# A nanobody against a HicB-like antitoxin: the interface, residue by residue

The nanobody covers a mostly helical surface on a HicB-like antitoxin domain protein from the Patescibacteria group. Hydrophobic side chains run through the middle of this surface, with charged residues along its flanks and β-strands at one edge.

Target sequence: MVISKPSQIKLSVSITKQGKRYVAYSPALDFVTSGRSETEARKRFAEGVLLFLEGLEEMGTTEEVLKSLGWERERKQWQPPKIVSHSSMSLRIPVAV

Starting nanobody (VHH): QVQLVETGGGLVQAGGSLRLSCAASGSTDDINMMGWFRQAPGKEREFVATIIISRGSTYYADSVKGRFTISRDNGKNMVYLQMHSLKPEDTAIYYCAALVISLGRPPSAKAYWGQGTQVTVSS

Modelled complex:
């Protein structure tokens, strides 16, 4: 059975260390998972994203959820929001006493 | 492995309000999202609203945006649907659903459904 393809998508993922856990987050899907290492968190992210998309299909919610997250349907395939830039911003924030 | 029980349905006049509740029990630790669906007689079941459990993000069908609010109770496995400005076309059986994602071996995704609660909006 062919699982192919037709699309491969690129998703931005951020991984932060929170205590002893590595937390992976997808802004495009508002999806979170974690692991005990960066490698585990990346693996769980990849598996989890595919399962999440599969679950949206099973529940019949793909269109509403992806459209709300800024995905667009092109030629019967969903495309993630375009990434315009990646950057960081230095901000001065109030210091609590 | 997950059981869902809806409550709060009933008869209400057009323009009125109603709040549905869904209690999840069983193996609830891996619930990724919960949501509400509805089915009117002779129609297919349709999506109403969903909430992502971990982050609380919410999503709505266009037909209910601005009128319905999905929410959850952090201390309990409860999800709610607050409905305002109800219209006769909102009449349906409302089902609670939960998506369970397991990242074990084998990884899996499975949807669980409640039995439904009737909402009737009279004109």
């Amino acid at each position: 059975m062919v699982i192919s393809k037709p699309s491969q998508i690129k998703l931005s993922v951020s991984i932060t260390k929170q205590g002893k856990r590595y937390v992976a987050y997808s802004p495009a899907l508002d999806f979170v998972t974690s692991g005990r290492s960066e490698t585990e968190a990346r693996k769980r992210f990849a598996e989890g994203v595919l399962l999440f998309l599969e679950g949206l299909e099973e529940m019949g919610t793909t269109e509403e959820v992806l459209k709300s997250l800024g995905w667009e349907r092109e030629r019967k395939q969903w495309q993630p929001p375009k990434i315009v830039s990646h950057s960081s911003m230095s901000l001065r924030i109030p210091v609590a006493v | 492995q997950v059981q869902l029980v809806e409550t709060g349905g009933g008869l209400v006049q057009a323009g009125g309000s109603l709040r549905l509740s869904c209690a999840a029990s069983g193996s609830t630790d891996d619930i990724n999202m919960m949501g509400w669906f509805r089915q009117a007689p002779g129609k297919e079941r349709e999506f109403v609203a969903t909430i992502i459990i971990s982050r609380g993000s919410t999503y709505y069908a266009d037909s209910v945006k601005g009128r319905f609010t999905i929410s959850r109770d952090n201390g309990k496995n409860m999800v709610y649907l607050q409905m305002h400005s109800l219209k006769p076309e909102d009449t349906a059986i409302y089902y609670c659903a939960a998506l369970v994602i397991s990242l074990g071996r084998p990884p899996s995704a499975k949807a669980y459904w409640g039995q439904g609660t009737q909402v009737t909006v009279s004109s």

Residues are numbered sequentially along each chain, without an antibody numbering scheme. All structures and effects described here come from computational prediction and assessment of the interface, not from measurement.

At the start, the binder's CDR3 lies along the target's helical stretch from Arg44 to Met59, where CDR1 also lands. CDR2 spans the target's Tyr25, Asp30 and Val32 on the strands and its Val65, Ser68 and Leu69, while framework phenylalanines meet target Met59, Thr61 and Glu64. Replacements are always in the binder, and each variant is compared with the reference, the best design up to that point.

## The surface around target Leu51 and Phe52

The first variant, I101F, replaces a CDR3 isoleucine that rests against target Leu51 and Phe52. Predicted affinity falls. Phenylalanine keeps both partners, and binder Pro107 gains contact with Leu51, but binder Asn32, Tyr59 and Leu103 lose their links to target Phe52, Asp30 and Arg44, respectively. In this setting the larger ring may displace its neighbours.

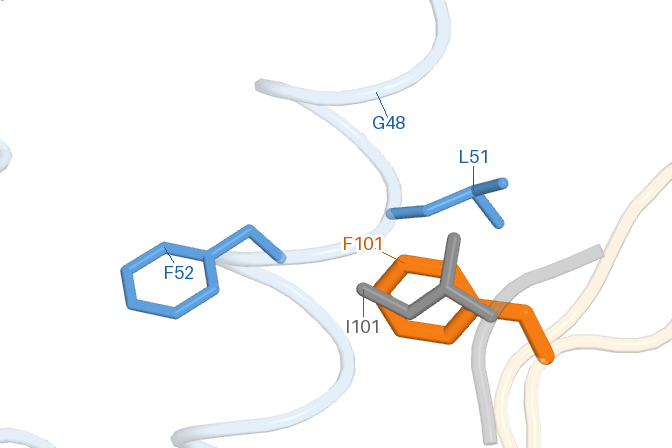
I101F beside target Gly48, Leu51 and Phe52, with the old side chain in gray, the new one in orange and target residues in blue. Only one of the repeated predictions is pictured each time, with dashes for its possible hydrogen bonds; only those that persist from model to model count as bonds in the text.

M33T/I101F adds a change at CDR1's Met33, which touches target Phe52, Leu56 and Met59. The pair is predicted to destabilize the complex. Threonine reaches only Met59, and the losses seen with I101F alone recur, so shortening this neighbour does not seem to accommodate the ring.

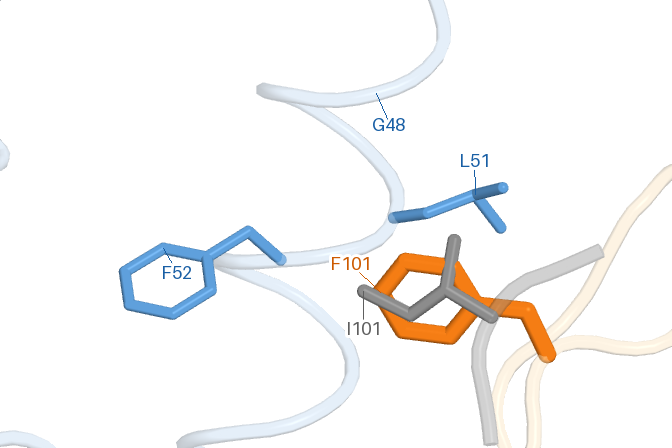
I101F, in the M33T/I101F variant, with target Gly48, Leu51 and Phe52.

In S54I/L99N/P107R/S108N, binder Leu99 starts against target Gly55 and Met59, while Ser54 grazes target Val32, and Pro107 and Ser108 graze target Leu51. Predicted binding is reduced. Ile54 now leans on Val32 and Arg107 forms a salt bridge with target Glu47, but binder Asn32 and Tyr59 again lose contacts. Asn99 keeps leucine's partners; a polar amide on that nonpolar patch is a plausible cost, though it is not tested alone.

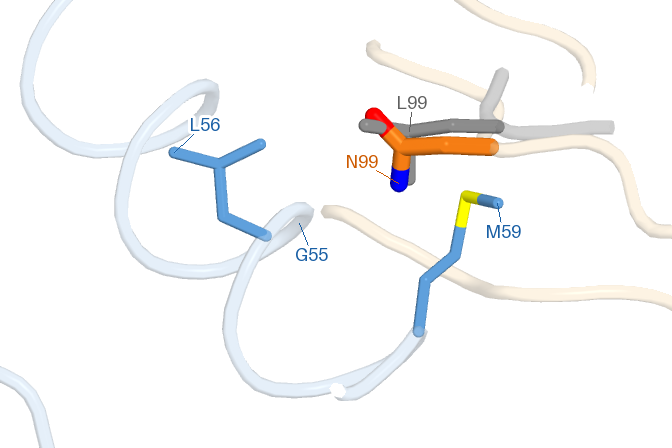
L99N with target Gly55, Leu56 and Met59.

## CDR2 and the adjoining loops

I52M changes a CDR2 isoleucine in contact with target Phe52. Predicted affinity rises, and this variant becomes the reference. Methionine has the same partner, so the contacts do not explain the gain; its unbranched, flexible chain may simply fit more easily.

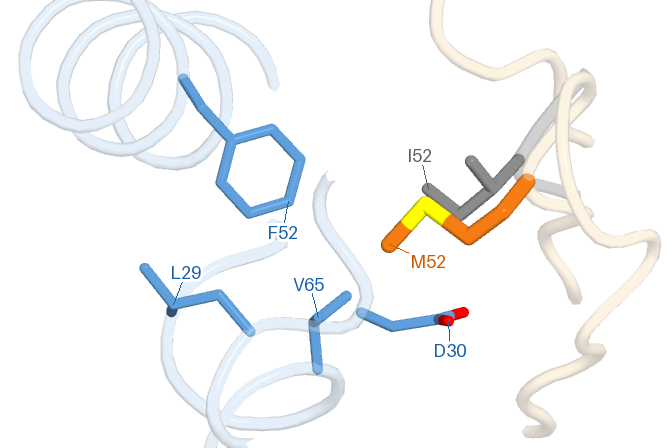
I52M among target Leu29, Asp30, Phe52 and Val65.

M33Q/S54R/S57G/S102Y alters all three loops. Binder Met33 touches target Leu56 and Met59, Ser57 hydrogen-bonds to target Asp30, and Ser54 and Ser102 only brush target Val32 and Leu51, respectively. The set is predicted to stabilize the complex, and all four replacements are carried forward. Gln33 retains Met59, Arg54 lies against Val32, and Tyr102 stays peripheral. Binder Met52 extends to target Val65, and binder Arg55 settles against Asp30. Hydrogen bonds to Asp30 from binder positions 57 and 59 disappear, so closer packing may outweigh them, but no single replacement can be credited.

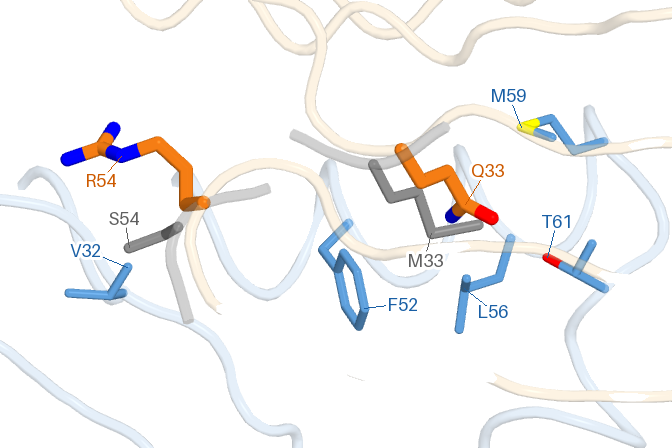
M33Q and S54R with target Val32, Phe52, Leu56, Met59 and Thr61.

A109P/K110H replaces CDR3's Ala109, which sits on target Leu51, and Lys110, which skims target Glu58. Here predicted binding is reduced. Proline shifts to target Glu54 and Gly55, while histidine remains marginal. Binder Leu99 loses target Met59 and Leu103 loses target Gly48, suggesting a change in how the loop sits.

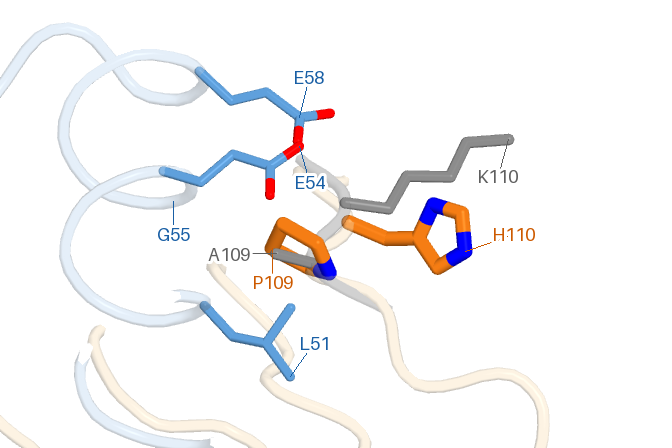
A109P and K110H beside target Leu51, Glu54, Gly55 and Glu58.

M52N/G57S/K110Y removes binder Met52 from target Phe52 and Val65, and changes Gly57 and Lys110, which lie at the fringes of target Asp30 and Glu58. Predicted binding is essentially unchanged, and the reference stays. Asn52 hydrogen-bonds to the Asp30 backbone, and Ser57 also bonds to that residue. Tyr110 finds no stable partner, and binder Gln33 leaves target Met59. The polar gains may offset the lost packing.

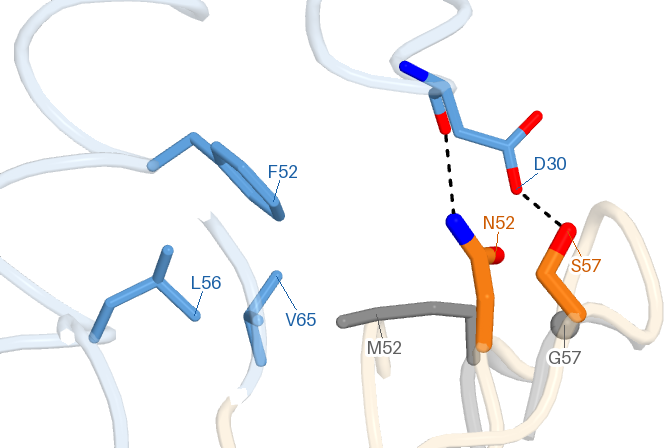
M52N and G57S with target Asp30, Phe52, Leu56 and Val65.

P107Y enlarges a CDR3 residue that has only glancing contact with target Leu51. It is predicted to destabilize the complex. Tyrosine covers target Glu47 and Leu51, but binder Leu103 loses Glu47, so the ring may be competing for surface already in use.

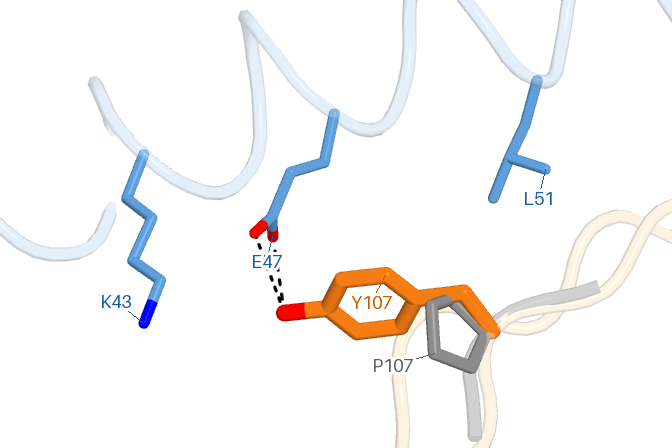
P107Y near target Lys43, Glu47 and Leu51.

M52N on its own replaces the methionine spanning target Phe52 and Val65. Predicted affinity holds about level, and Met52 is retained. Asparagine again bonds to the backbone of target Asp30, while binder Gln33 moves from target Met59 to Phe52. This position appears able to trade hydrophobic contact for a well-placed hydrogen bond.

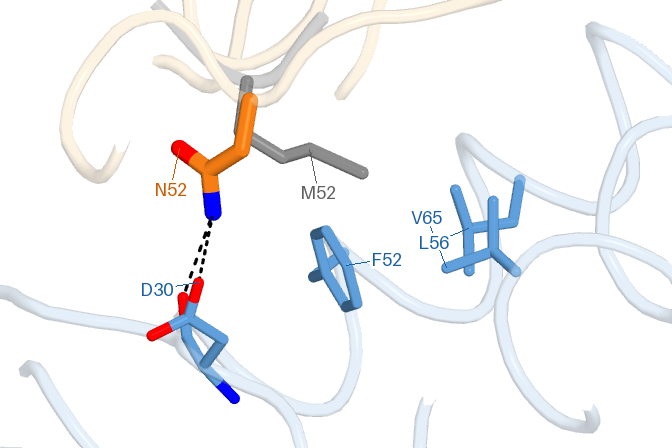
M52N alone, with target Asp30, Phe52, Leu56 and Val65.

## The helix face and the strand edge

A109P/A111S changes the binder alanines lying against target Leu51 and Glu58, respectively. Predicted affinity falls sharply. Ser111 hydrogen-bonds to Glu58, and binder Tyr59 and Pro107 gain contacts, but Pro109 again moves to target Glu54 and Gly55 while binder Leu103 loses target Gly48. A poorly seated loop could be responsible, although the contacts do not account for so large a drop.

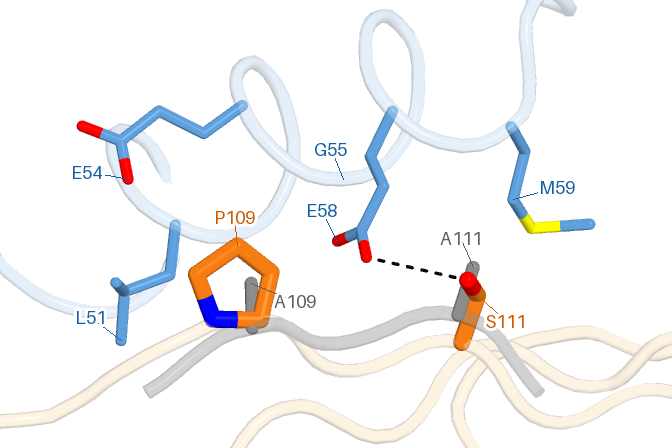
A109P and A111S along target Leu51, Glu54, Gly55, Glu58 and Met59.

In N32Y/M52T/G57S/A109P, binder Asn32 and Met52 begin on target Phe52, with Met52 also reaching Val65; Gly57 borders target Asp30 and Ala109 meets target Leu51. Predicted binding is greatly reduced. Tyr32 bonds to the backbone of target Leu29 and touches Phe31 and Phe52, and Pro109 stays on Leu51. However, Thr52 and Ser57 make only faint contact, binder Arg55 loses target Tyr25, and Leu103 loses target Gly48. Threonine supplies neither methionine's packing nor asparagine's hydrogen bond, which may be part of the cost.

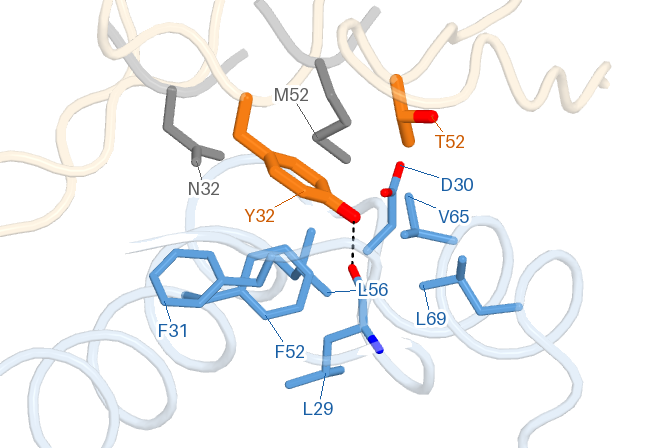
N32Y and M52T with target Leu29, Asp30, Phe31, Phe52 and Val65.

R55I replaces the CDR2 arginine that lies across target Tyr25, Asp30 and Val32 and forms a salt bridge with Asp30. Predicted affinity falls. Isoleucine touches the same residues, and binder Tyr59 regains its hydrogen bond to Asp30, leaving the missing charge pair as the likely cause.

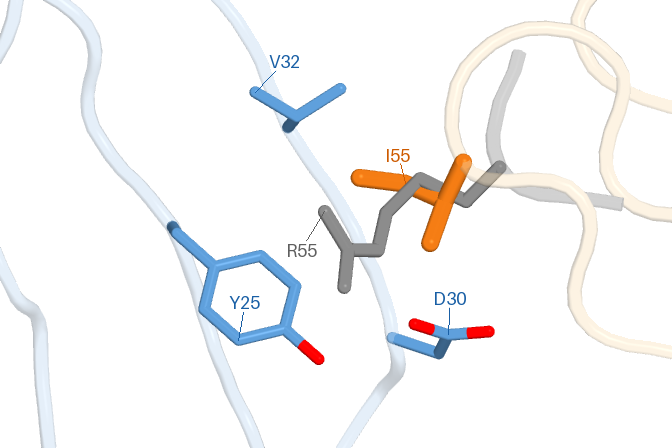
R55I against target Tyr25, Asp30 and Val32.

D30S/I101F/A109P combines a change at the binder's own Asp30, which has no lasting target contact, with changes at Ile101, on target Leu51 and Phe52, and Ala109, on Leu51. Predicted binding is improved, giving a new reference. Ser30 remains free and Phe101 touches only Leu51, while Pro109 spans target Leu51, Glu54, Gly55 and Glu58. Binder Gln33 hydrogen-bonds to target Thr61, Thr50 also reaches Thr61, and Ala97 meets target Met59, although binder Asn32, Phe37 and Leu103 shed contacts. Both I101F and A109P appear earlier in variants with lower predicted affinity, so their value seems to depend on context. Removing an acidic residue near an acidic target surface might also contribute.

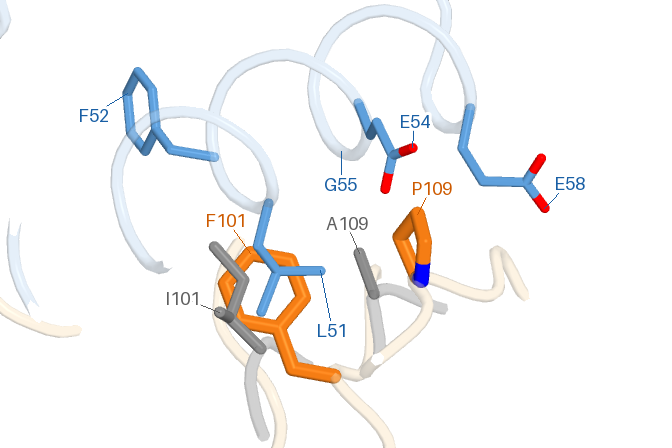
A109P and I101F with target Leu51, Phe52, Glu54, Gly55 and Glu58.

## The surface around target Met59 and the CDR3 tip

T50V/L99I makes conservative changes to binder Thr50, against target Thr61, and Leu99, against target Gly55, Glu58 and Met59. The pair is predicted to destabilize the complex strongly. Both new side chains keep their partners, and binder Phe37 takes over from Ala97 at Met59. These contacts leave the loss unexplained; the missing hydroxyl or isoleucine's branching close to the backbone could matter.

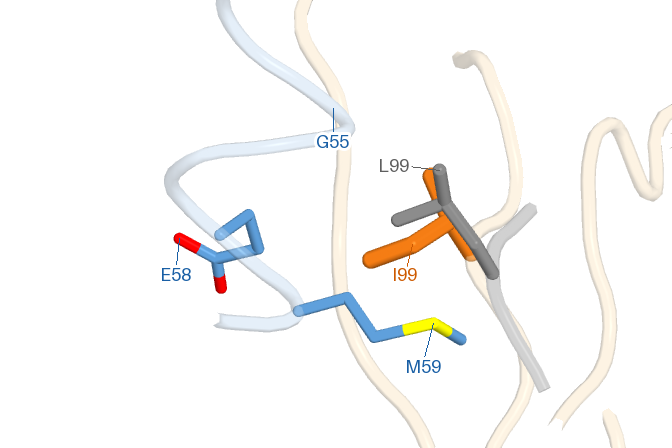
L99I beside target Gly55, Glu58 and Met59.

P106G/P107R replaces consecutive CDR3 prolines, the first without a steady partner and the second on target Leu51. Predicted affinity rises, and both replacements join the reference. Neither new residue makes substantial contact, and Arg107 shows no salt bridge this time. Instead, binder Phe101 regains target Phe52, Phe37 returns to Met59, and Gln33 closes on Thr61, while Ala97 and Pro109 give up some contact. A more flexible loop may let the rest of the interface settle.

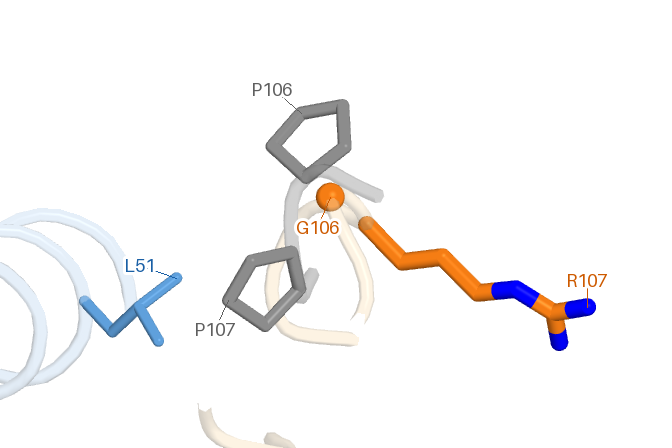
P107R and P106G near target Leu51.

In M34F/R54F/L103R, binder Met34 is at the margin of target Met59, Arg54 rests on target Val32, and Leu103 lies against target Arg44 and Glu47. Predicted affinity drops steeply. Phe34 stays marginal, and neither Phe54 nor Arg103 holds a contact. Binder Gly104 loses its backbone hydrogen bond to Glu47 and Gln33 loosens from target Thr61, though Ser108 gains a bond to target Glu54. Repulsion between Arg103 and the target's Arg44 is one possible contributor.

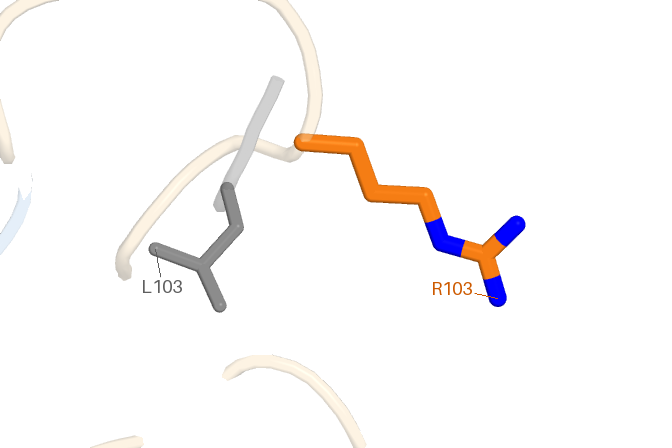
L103R, with the old binder laid onto the new pose and no target residue near enough to draw.

## Contacts across the three loops

N32R/M52G/G104L changes binder Asn32, which brushes target Phe52; Met52, on target Phe52 and Val65; and Gly104, whose backbone bonds to target Glu47. Predicted binding is severely reduced. The variant cannot be placed reliably on the target, so its contacts are unknown. Losing the side chain at 52 or constraining the backbone at 104 could each be disruptive.

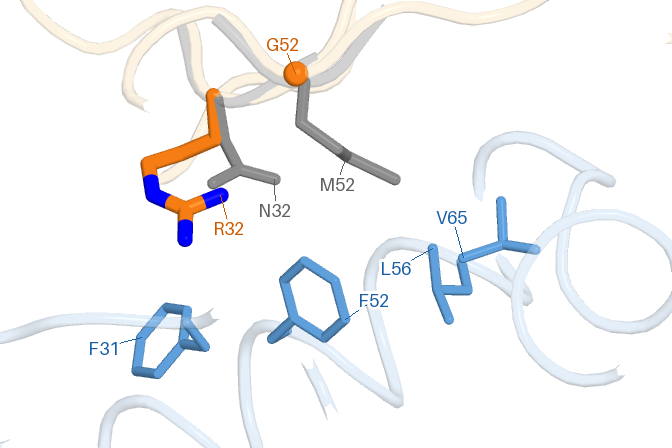
N32R and M52G, with the variant laid onto the earlier design's pose, near target Phe31, Phe52, Leu56 and Val65.

Y59F removes the hydroxyl from a CDR2 ring lying on target Val65, Ser68 and Leu69. Predicted binding is effectively unchanged, and tyrosine stays. Phenylalanine keeps the same partners, suggesting that the ring does the work here.

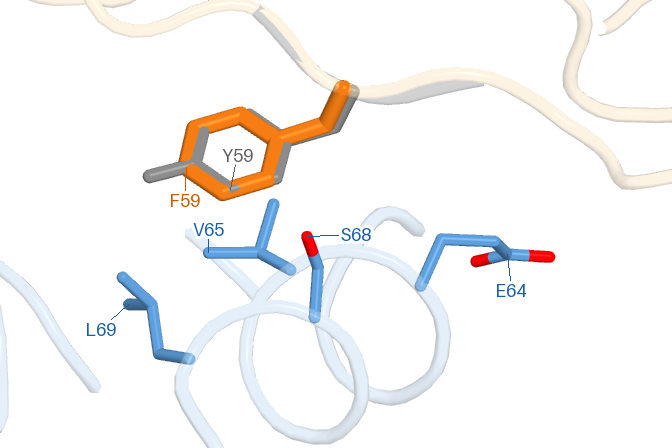
Y59F with target Glu64, Val65, Ser68 and Leu69.

M52W/R55N/L99T replaces binder Met52, on target Phe52 and Val65; Arg55, paired with target Asp30; and Leu99, on target Gly55, Glu58 and Met59. A large fall in predicted affinity follows, and no dependable binding arrangement emerges. Crowding at 52, lost charge at 55 and a shorter side chain at 99 are all plausible causes that cannot be separated.

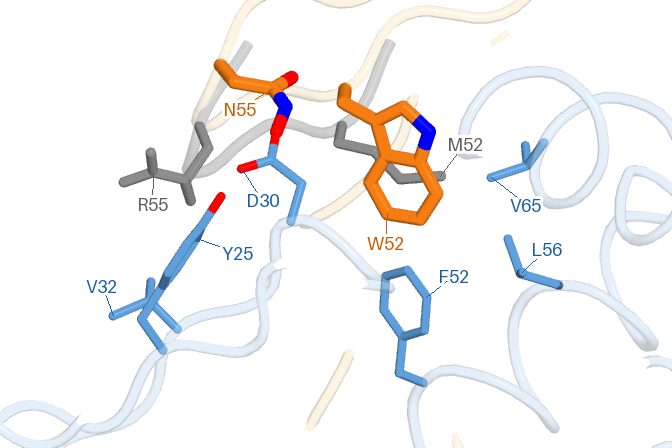
R55N and M52W with target Tyr25, Asp30, Val32, Phe52 and Val65.

## What the target asks of a binder

The best design overall is the reference established by P106G/P107R. It carries D30S/M33Q/I52M/S54R/S57G/I101F/S102Y/P106G/P107R/A109P, has a confidently modelled interface, and is predicted to bind far better than the starting nanobody.

Final sequence: QVQLVETGGGLVQAGGSLRLSCAASGSTDSINQMGWFRQAPGKEREFVATIMIRRGGTYYADSVKGRFTISRDNGKNMVYLQMHSLKPEDTAIYYCAALVFYLGRGRSPKAYWGQGTQVTVSS

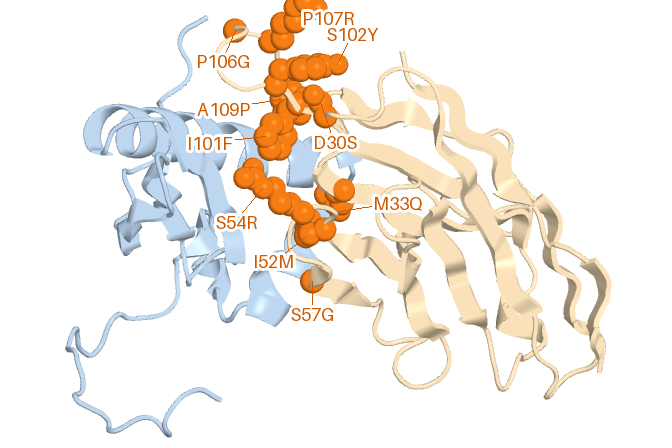
The final complex, with the target in pale blue, the binder in pale orange and side chains that differ from the start as orange spheres.

The predictions favor nonpolar coverage of the target's Leu51, Phe52, Gly55 and Met59, supplied by binder Leu99, Phe101 and Pro109. The last two are favored only in combination, alongside a more flexible CDR3 tip in the best design. Binder Leu103 and Gly104 hold the target's Arg44 and Glu47 end of the helix, and the Ala111 backbone bonds to target Glu58. Binder Gln33, Thr50 and the framework's Phe37 and Phe47 surround target Met59 and Thr61.

In CDR2, the predictions favor a positive charge at binder position 55 for target Asp30, and methionine at 52 for target Phe52 and Val65, with asparagine a comparable alternative where tested. An aromatic ring at binder position 59 suits target Val65, Ser68 and Leu69, with or without a hydroxyl.

They argue against a neutral hydrophobe at binder position 55 and tyrosine at 107. Changes at 99, 103 and 104 also warrant caution: every variant containing one has lower predicted affinity, though none isolates it. An added hydrogen bond or salt bridge is a poor trade when neighbouring residues lose their hold on the target.